Side chains at the interface of a minibinder and a DUF1436 protein

A tryptophan sits on a strand of the target, a DUF1436 family protein from Proteus, in a site that mixes aromatic, aliphatic and charged residues. The binder is a 78-residue miniprotein with three helices. All structures and binding outcomes here are computed predictions, and none comes from an experiment.

Target sequence: MSISKKNTLRASVYFNNDYYIITTLSKIGIYLIDFKKGYKVLSKDPFDADLGFFTRNALIQSEILDANSSEYHEMRNNEGLYSEWVKKIIKECNYKNKTTLFKNMNLCNVNVTDGIISIIPYDHLRLDHWIGKSMPNNAIITLKTNCSDEVLGASIKKAFTRCINCKV

Starting binder sequence: MFQSLEQLYEEIKDEKKELKEKGDKKKLKILKDIAIEKKAQILEAALELKEEGGEESLEVYEEMIKIVNKIQEEIKKD

Here is the predicted structure of the unmutated complex.
Amino acid sequence: MSISKKNTLRASVYFNNDYYIITTLSKIGIYLIDFKKGYKVLSKDPFDADLGFFTRNALIQSEILDANSSEYHEMRNNEGLYSEWVKKIIKECNYKNKTTLFKNMNLCNVNVTDGIISIIPYDHLRLDHWIGKSMPNNAIITLKTNCSDEVLGASIKKAFTRCINCKV
Amino acid sequence: MFQSLEQLYEEIKDEKKELKEKGDKKKLKILKDIAIEKKAQILEAALELKEEGGEESLEVYEEMIKIVNKIQEEIKKD
Repeated sequence: MSISKKNTLRASVYFNNDYYIITTLSKIGIYLIDFKKGYKVLSKDPFDADLGFFTRNALIQSEILDANSSEYHEMRNNEGLYSEWVKKIIKECNYKNKTTLFKNMNLCNVNVTDGIISIIPYDHLRLDHWIGKSMPNNAIITLKTNCSDEVLGASIKKAFTRCINCKV
Repeated sequence: MFQSLEQLYEEIKDEKKELKEKGDKKKLKILKDIAIEKKAQILEAALELKEEGGEESLEVYEEMIKIVNKIQEEIKKD
């Protein structure tokens, strides 16, 4: 029997040099931002333990949603929810628009599978698009789930130093 | 859709494999519809970059098109 990824918890952490933004990902066909789980915004230079704590909280909320007949419609409505979410962040963080919010936005995904936390840095293409193609495998940081919130937060900060930005 | 484009492709591929093993034809159709919609969104964003022009935008465009093609190939496979 091959090892499957069916028991994966996921969160996304964004950092644009001003704010960290932490979201829960839930499986709705594929993994997507779960807008029902809220999000957390932290100013730059948070304590490591705070960054780790809120990321672990986002991970714990990750779930597999079993709404077979409604999944397609939920995906169709996802862009409206996303657009509203972006507008809230722009206002909350006092940005002028989507372009200024995402200008230097880096992404790290945080996955938990089989008791292992993986922190995966991505390359920023443009606006709200990222790709992992130029990232070497040794850029991923792995931890055991029983690590402290401080270790988790420090490791997330380290992973962000490995993100590559395209032209701004 | 804050995922990396490569991660999106890999998740579609992995989920399709799992659903085929389970024989879940209904969820396979739903996954196919999701993949088609995501491909269209990536293609639209890529075309906007191509219209801007310039060497760097064209390089990013080409990387995005590679992902679009991978997703399209996955949609077409049994």

Each design is compared with the working design, the best so far, which is initially the starting sequence.

1. What does E6D, in the binder's first helix, do? It is expected to give a stronger binder, and this becomes the working design. D6 rests against target I131 and hydrogen-bonds to the backbone of G132. The shorter acid may suit this close approach, though the starting sequence has no reliable bound model for comparison.

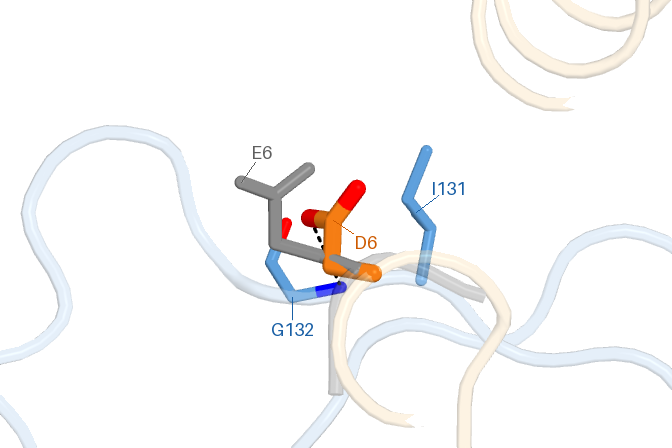
E6D is shown beside target I131 and G132, with the old side chain gray, the new one orange and target residues blue. Only one of the repeated predictions is pictured each time, with dashes for its possible hydrogen bonds; some don't hold up in repeat predictions, and the text doesn't count them.

2. How does D14S, further along that helix, fare? Predicted binding is about the same, and the mutation is not kept. D14 only grazes target K5, and serine finds no lasting partner. Binder M1 also leaves target H129, so neither contact appears essential.

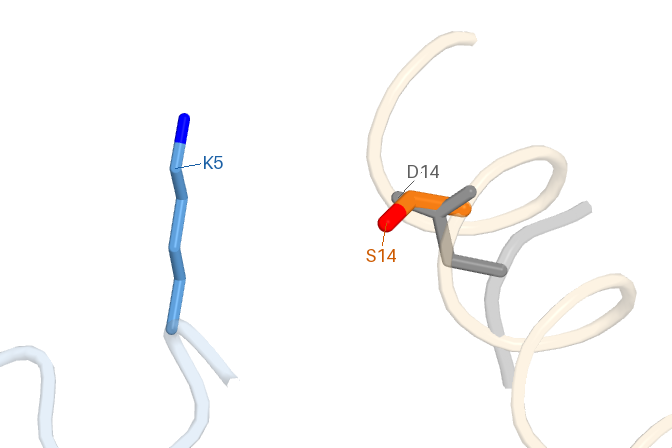
D14S is shown with target K5.

3. What follows from pairing E15Y in the binder's first helix with K27I in its second? This design is expected to be a much weaker binder and is dropped. Binder E15 had formed a salt bridge with target K27, while the binder's own K27 merely brushed target N68. The variant cannot be placed reliably. The lost bridge is the likelier cause, but the two effects are not separated.

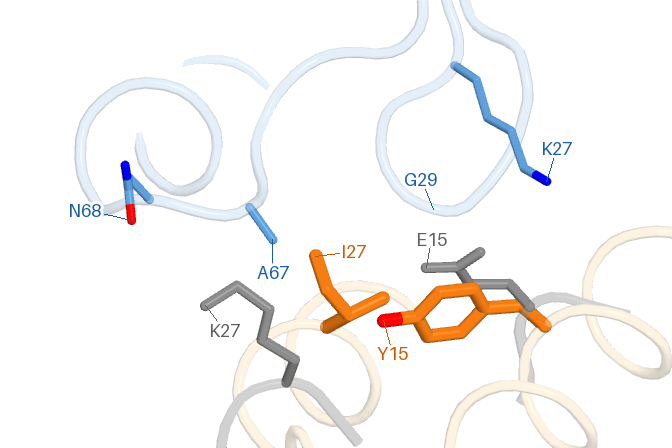
Binder mutations K27I and E15Y appear with target K27, G29, A67 and N68.

4. What about E15K with E18D, both in the first helix? A much weaker binder is expected, so the working design stands. Both glutamates lay near target K27, with E15 bridging to it and E18 hardly reaching it. No dependable binding position emerges for the variant. A lysine facing a lysine plausibly turns attraction into repulsion, although E18D may contribute.

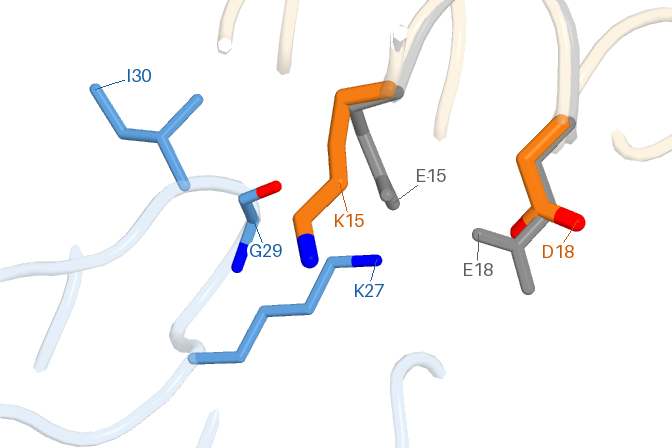
E15K and E18D are laid onto the earlier design's pose beside target K27, G29 and I30.

5. How do I12K and L49K, in the first and second helices, affect the design? It is expected to be a far weaker binder, and neither is retained. I12 had lightly touched target I30, and L49 had leaned on target R126. With the lysines, the bound arrangement becomes uncertain. Either could be responsible, since one puts charge beside a hydrophobic residue and the other beside a like charge.

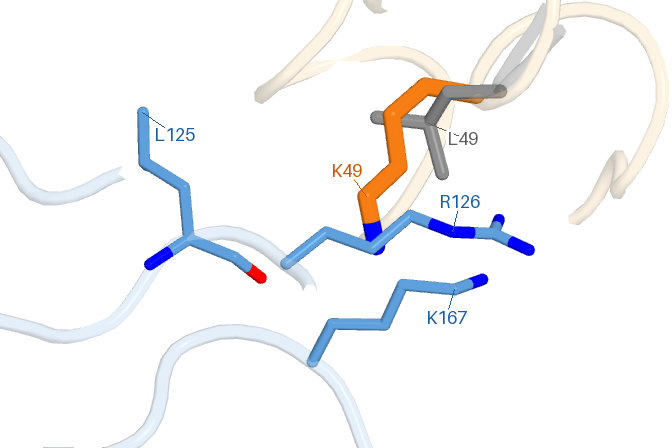
L49K is overlaid on the earlier pose with target L125, R126 and K167.

6. What comes of D14H in the first helix and E56G in the third? The design is expected to bind about equally well and is set aside. Histidine lies more fully against target K5 than aspartate did, while glycine gives up a marginal contact with target V168. The effects may be small or may cancel.

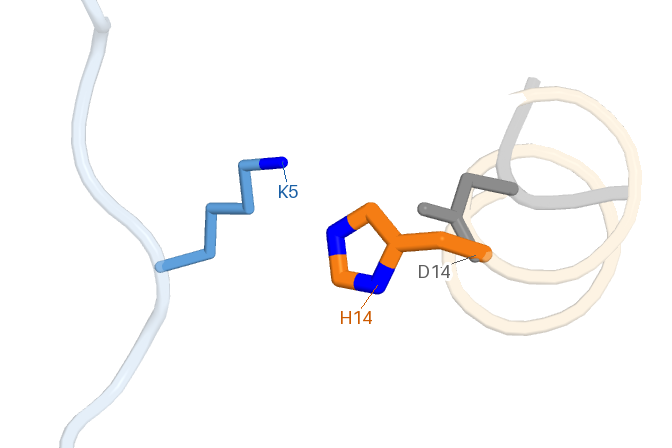
D14H is drawn beside target K5.

7. Do K27S and E37H, in the binder's second helix, alter the prediction? They leave it essentially unchanged and are not carried forward. Serine loses the faint contact with target N68, and neither residue at position 37 engages the target steadily. Binder M1 again parts from target H129 without evident cost.

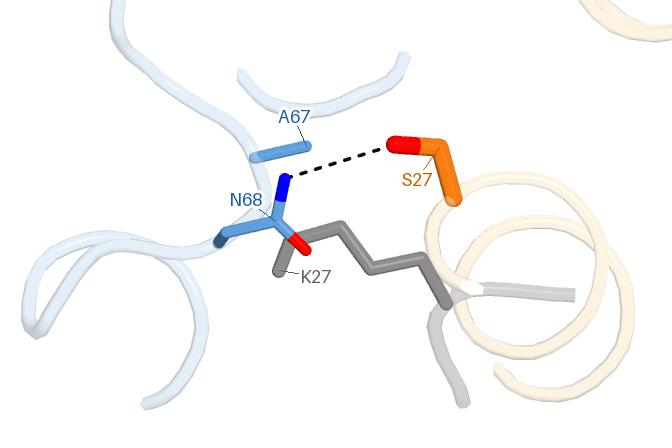
Binder mutation K27S appears with target A67 and N68.

8. What happens with E15D alone? The result is expected to be a weaker binder, so E15 stays. The model with a salt bridge to target K27 gives way to one with no clear placement. Aspartate keeps the charge but is one carbon shorter, suggesting that reach matters here.

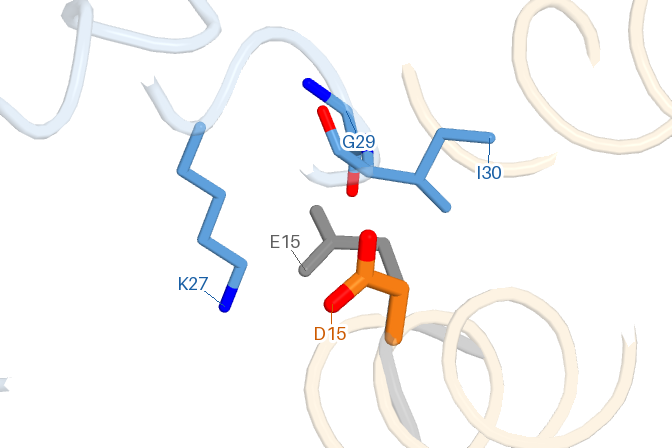
E15D is superimposed on the earlier pose near target K27, G29 and I30.

9. How does the same shortening fare one turn earlier, as E11D? This is expected to be a stronger binder and becomes the working design. D11 preserves the salt bridge to target R10 and the packing against target I30, but loses the packing and backbone hydrogen bond with Y31. Meanwhile, binder I12 settles against target I30, and binder E18 against target K5. The shorter acid may let the helix sit closer.

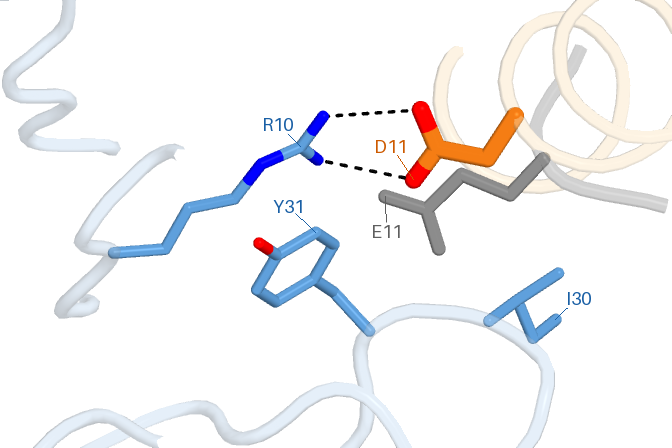
E11D is shown with target R10, I30 and Y31.

10. What is the effect of F2M in the N-terminal loop together with K22E in the first helix? A stronger binder is expected, and both are kept. Like phenylalanine, M2 nestles among target Y14, Y82, W85 and F102, with its backbone hydrogen-bonded to Y14. It gives up contacts with I33, W130 and D128, but binder Q3 now pairs backbone to backbone with the last two. Binder E22 skims target K5 as E18 stops packing there. Flexible methionine may help the loop align, though the charge reversal could also matter.

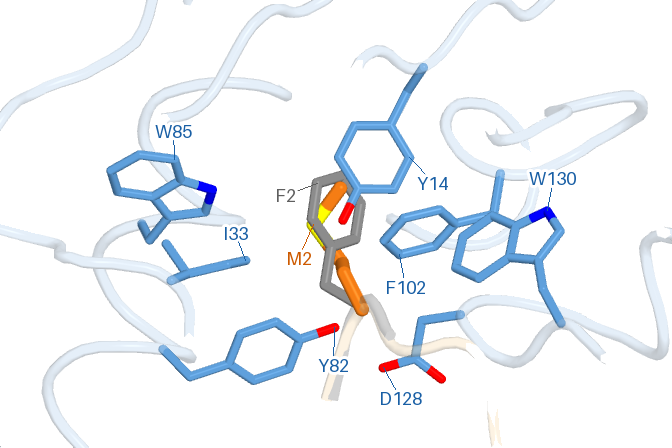
F2M is drawn among target Y14, I33, Y82, W85, F102, D128 and W130.

11. Where does D11K, in the first helix, lead? The design is expected to be a much weaker binder, and D11 remains. Lysine replaces the acid that paired with target R10, and the binder no longer has a well-defined position. Since both acids support that bridge, reversing the charge is the probable cause.

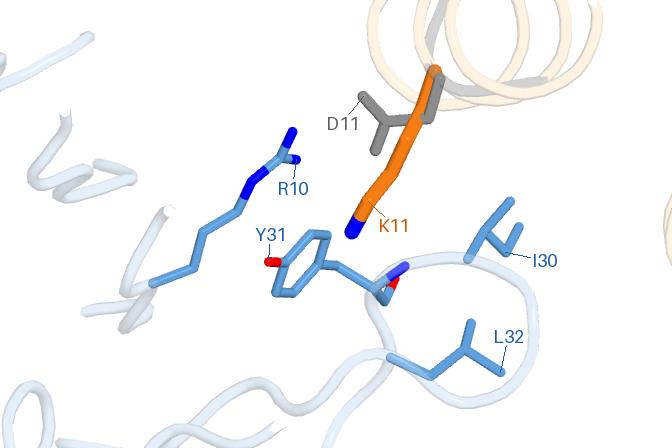
D11K is placed on the earlier pose beside target R10, I30, Y31 and L32.

12. What do I30L and V60A, in the binder's second and third helices, bring? Together they are expected to make a stronger binder, and both join the working design. L30 adds glancing contacts with target H73 and R76 to those with A67 and Y72. A60 stays against target L125 but loses V168, and binder E37 now meets target N77. The helices may seat better, but neither mutation can be credited alone.

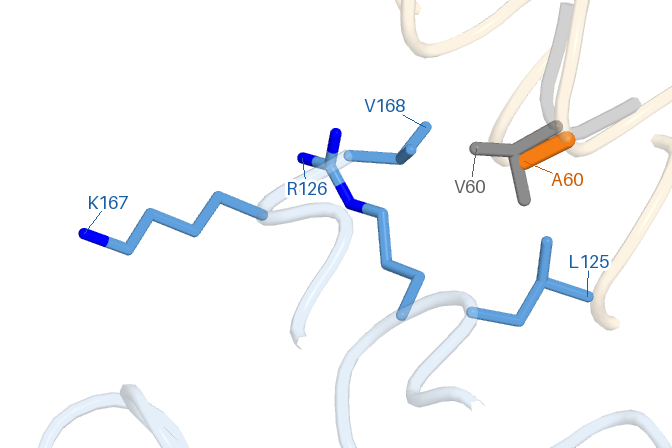
V60A appears with target L125, R126, K167 and V168.

13. How does the neutral amide of E15N compare? It is expected to yield a weaker binder and is discarded. The salt bridge to target K27 becomes a hydrogen bond. Binder S4, D6 and I12 lose packing against target W130, G132 and I30, while binder E63 and I67 gain it against K133 and I131. Taken with E15D, this suggests that position 15 benefits from glutamate's length, and probably its charge.

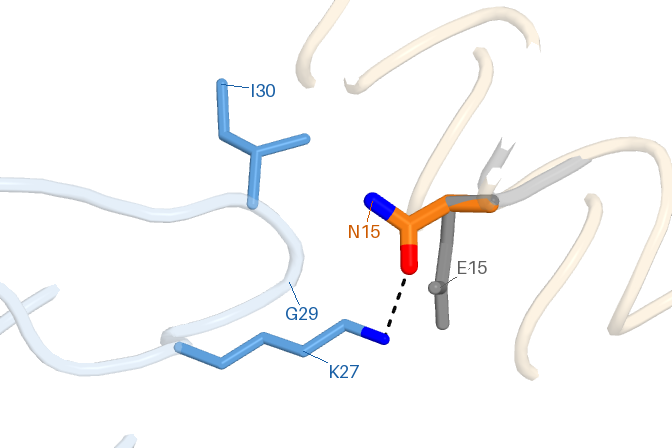
E15N is shown near target K27, G29 and I30.

14. What does S4Y do in the N-terminal loop? A far weaker binder is expected, so serine stays. S4 had fitted against target Y122 and W130. Tyrosine keeps W130, leaves Y122, presses on Y14 and L107, and hydrogen-bonds to S12 and Y14. Binder K26 gains a hydrogen bond to target N68, but the M2 backbone loses its bond to Y14. The bulky ring may displace the loop at a cost that its new contacts cannot repay.

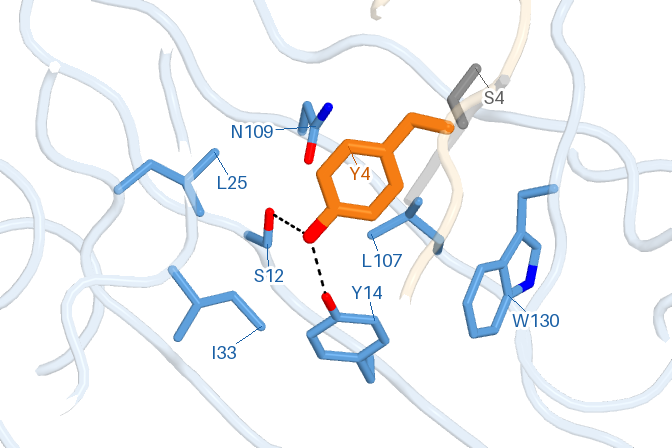
S4Y is drawn with target S12, Y14, L25, I33, L107, N109 and W130.

15. How do L5V in the first helix and D33E in the second perform? The design is expected to be a stronger binder, and both are adopted. V5 retains the contact with target H129 and the backbone hydrogen bond to W130, and adds packing against I131. E33 forms a salt bridge with target R76, which D33 scarcely reached. Binder K26 and K38 gain hydrogen bonds to target N68 and the R76 backbone, respectively. Either mutation, or both, could account for the gain.

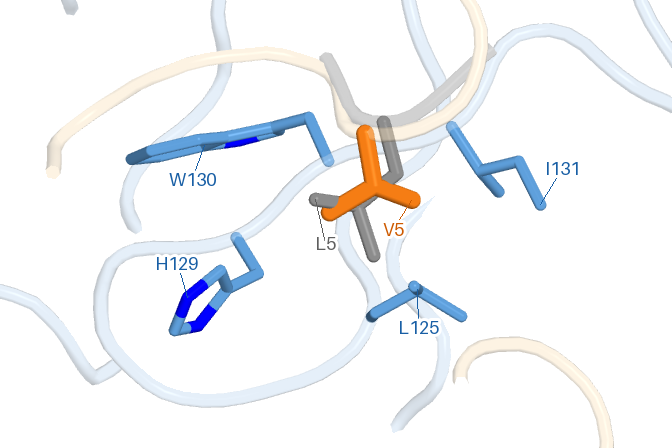
L5V appears beside target L125, H129, W130 and I131.

Design 15 is the best overall and is expected to be a much stronger binder than the starting sequence. It carries F2M, L5V, E6D, E11D, K22E, I30L, D33E and V60A.

Final binder sequence: MMQSVDQLYEDIKDEKKELKEEGDKKKLKLLKEIAIEKKAQILEAALELKEEGGEESLEAYEEMIKIVNKIQEEIKKD

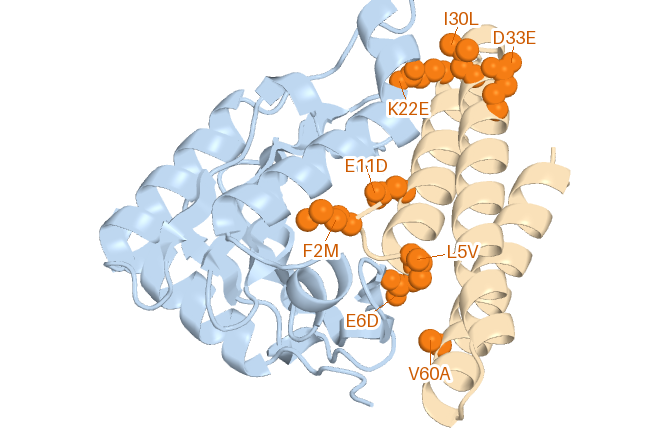
The whole final complex shows the target in pale blue and the binder in pale orange, with side chains that differ from the start as orange spheres.

Against this target, the predictions favor a binder whose N-terminal backbone pairs with target D128 and W130. Position 2 suits a hydrophobic side chain among the target's aromatic rings, position 4 a small one such as serine, and position 6 aspartate. Methionine at 2 and valine at 5 fit well, though each arrives with a second mutation.

They also favor acids matched in length to the target's basic residues: aspartate at 11 for R10, glutamate at 15 for K27 and, less certainly, glutamate at 33 for R76. Binder I12 and L49 are best left hydrophobic, on the evidence of one joint change, while binder positions 14, 27, 37 and 56 tolerate the replacements tried. The changes to avoid are a bulky ring at 4, a shorter or uncharged residue at 15, and positive charge facing target R10 or K27.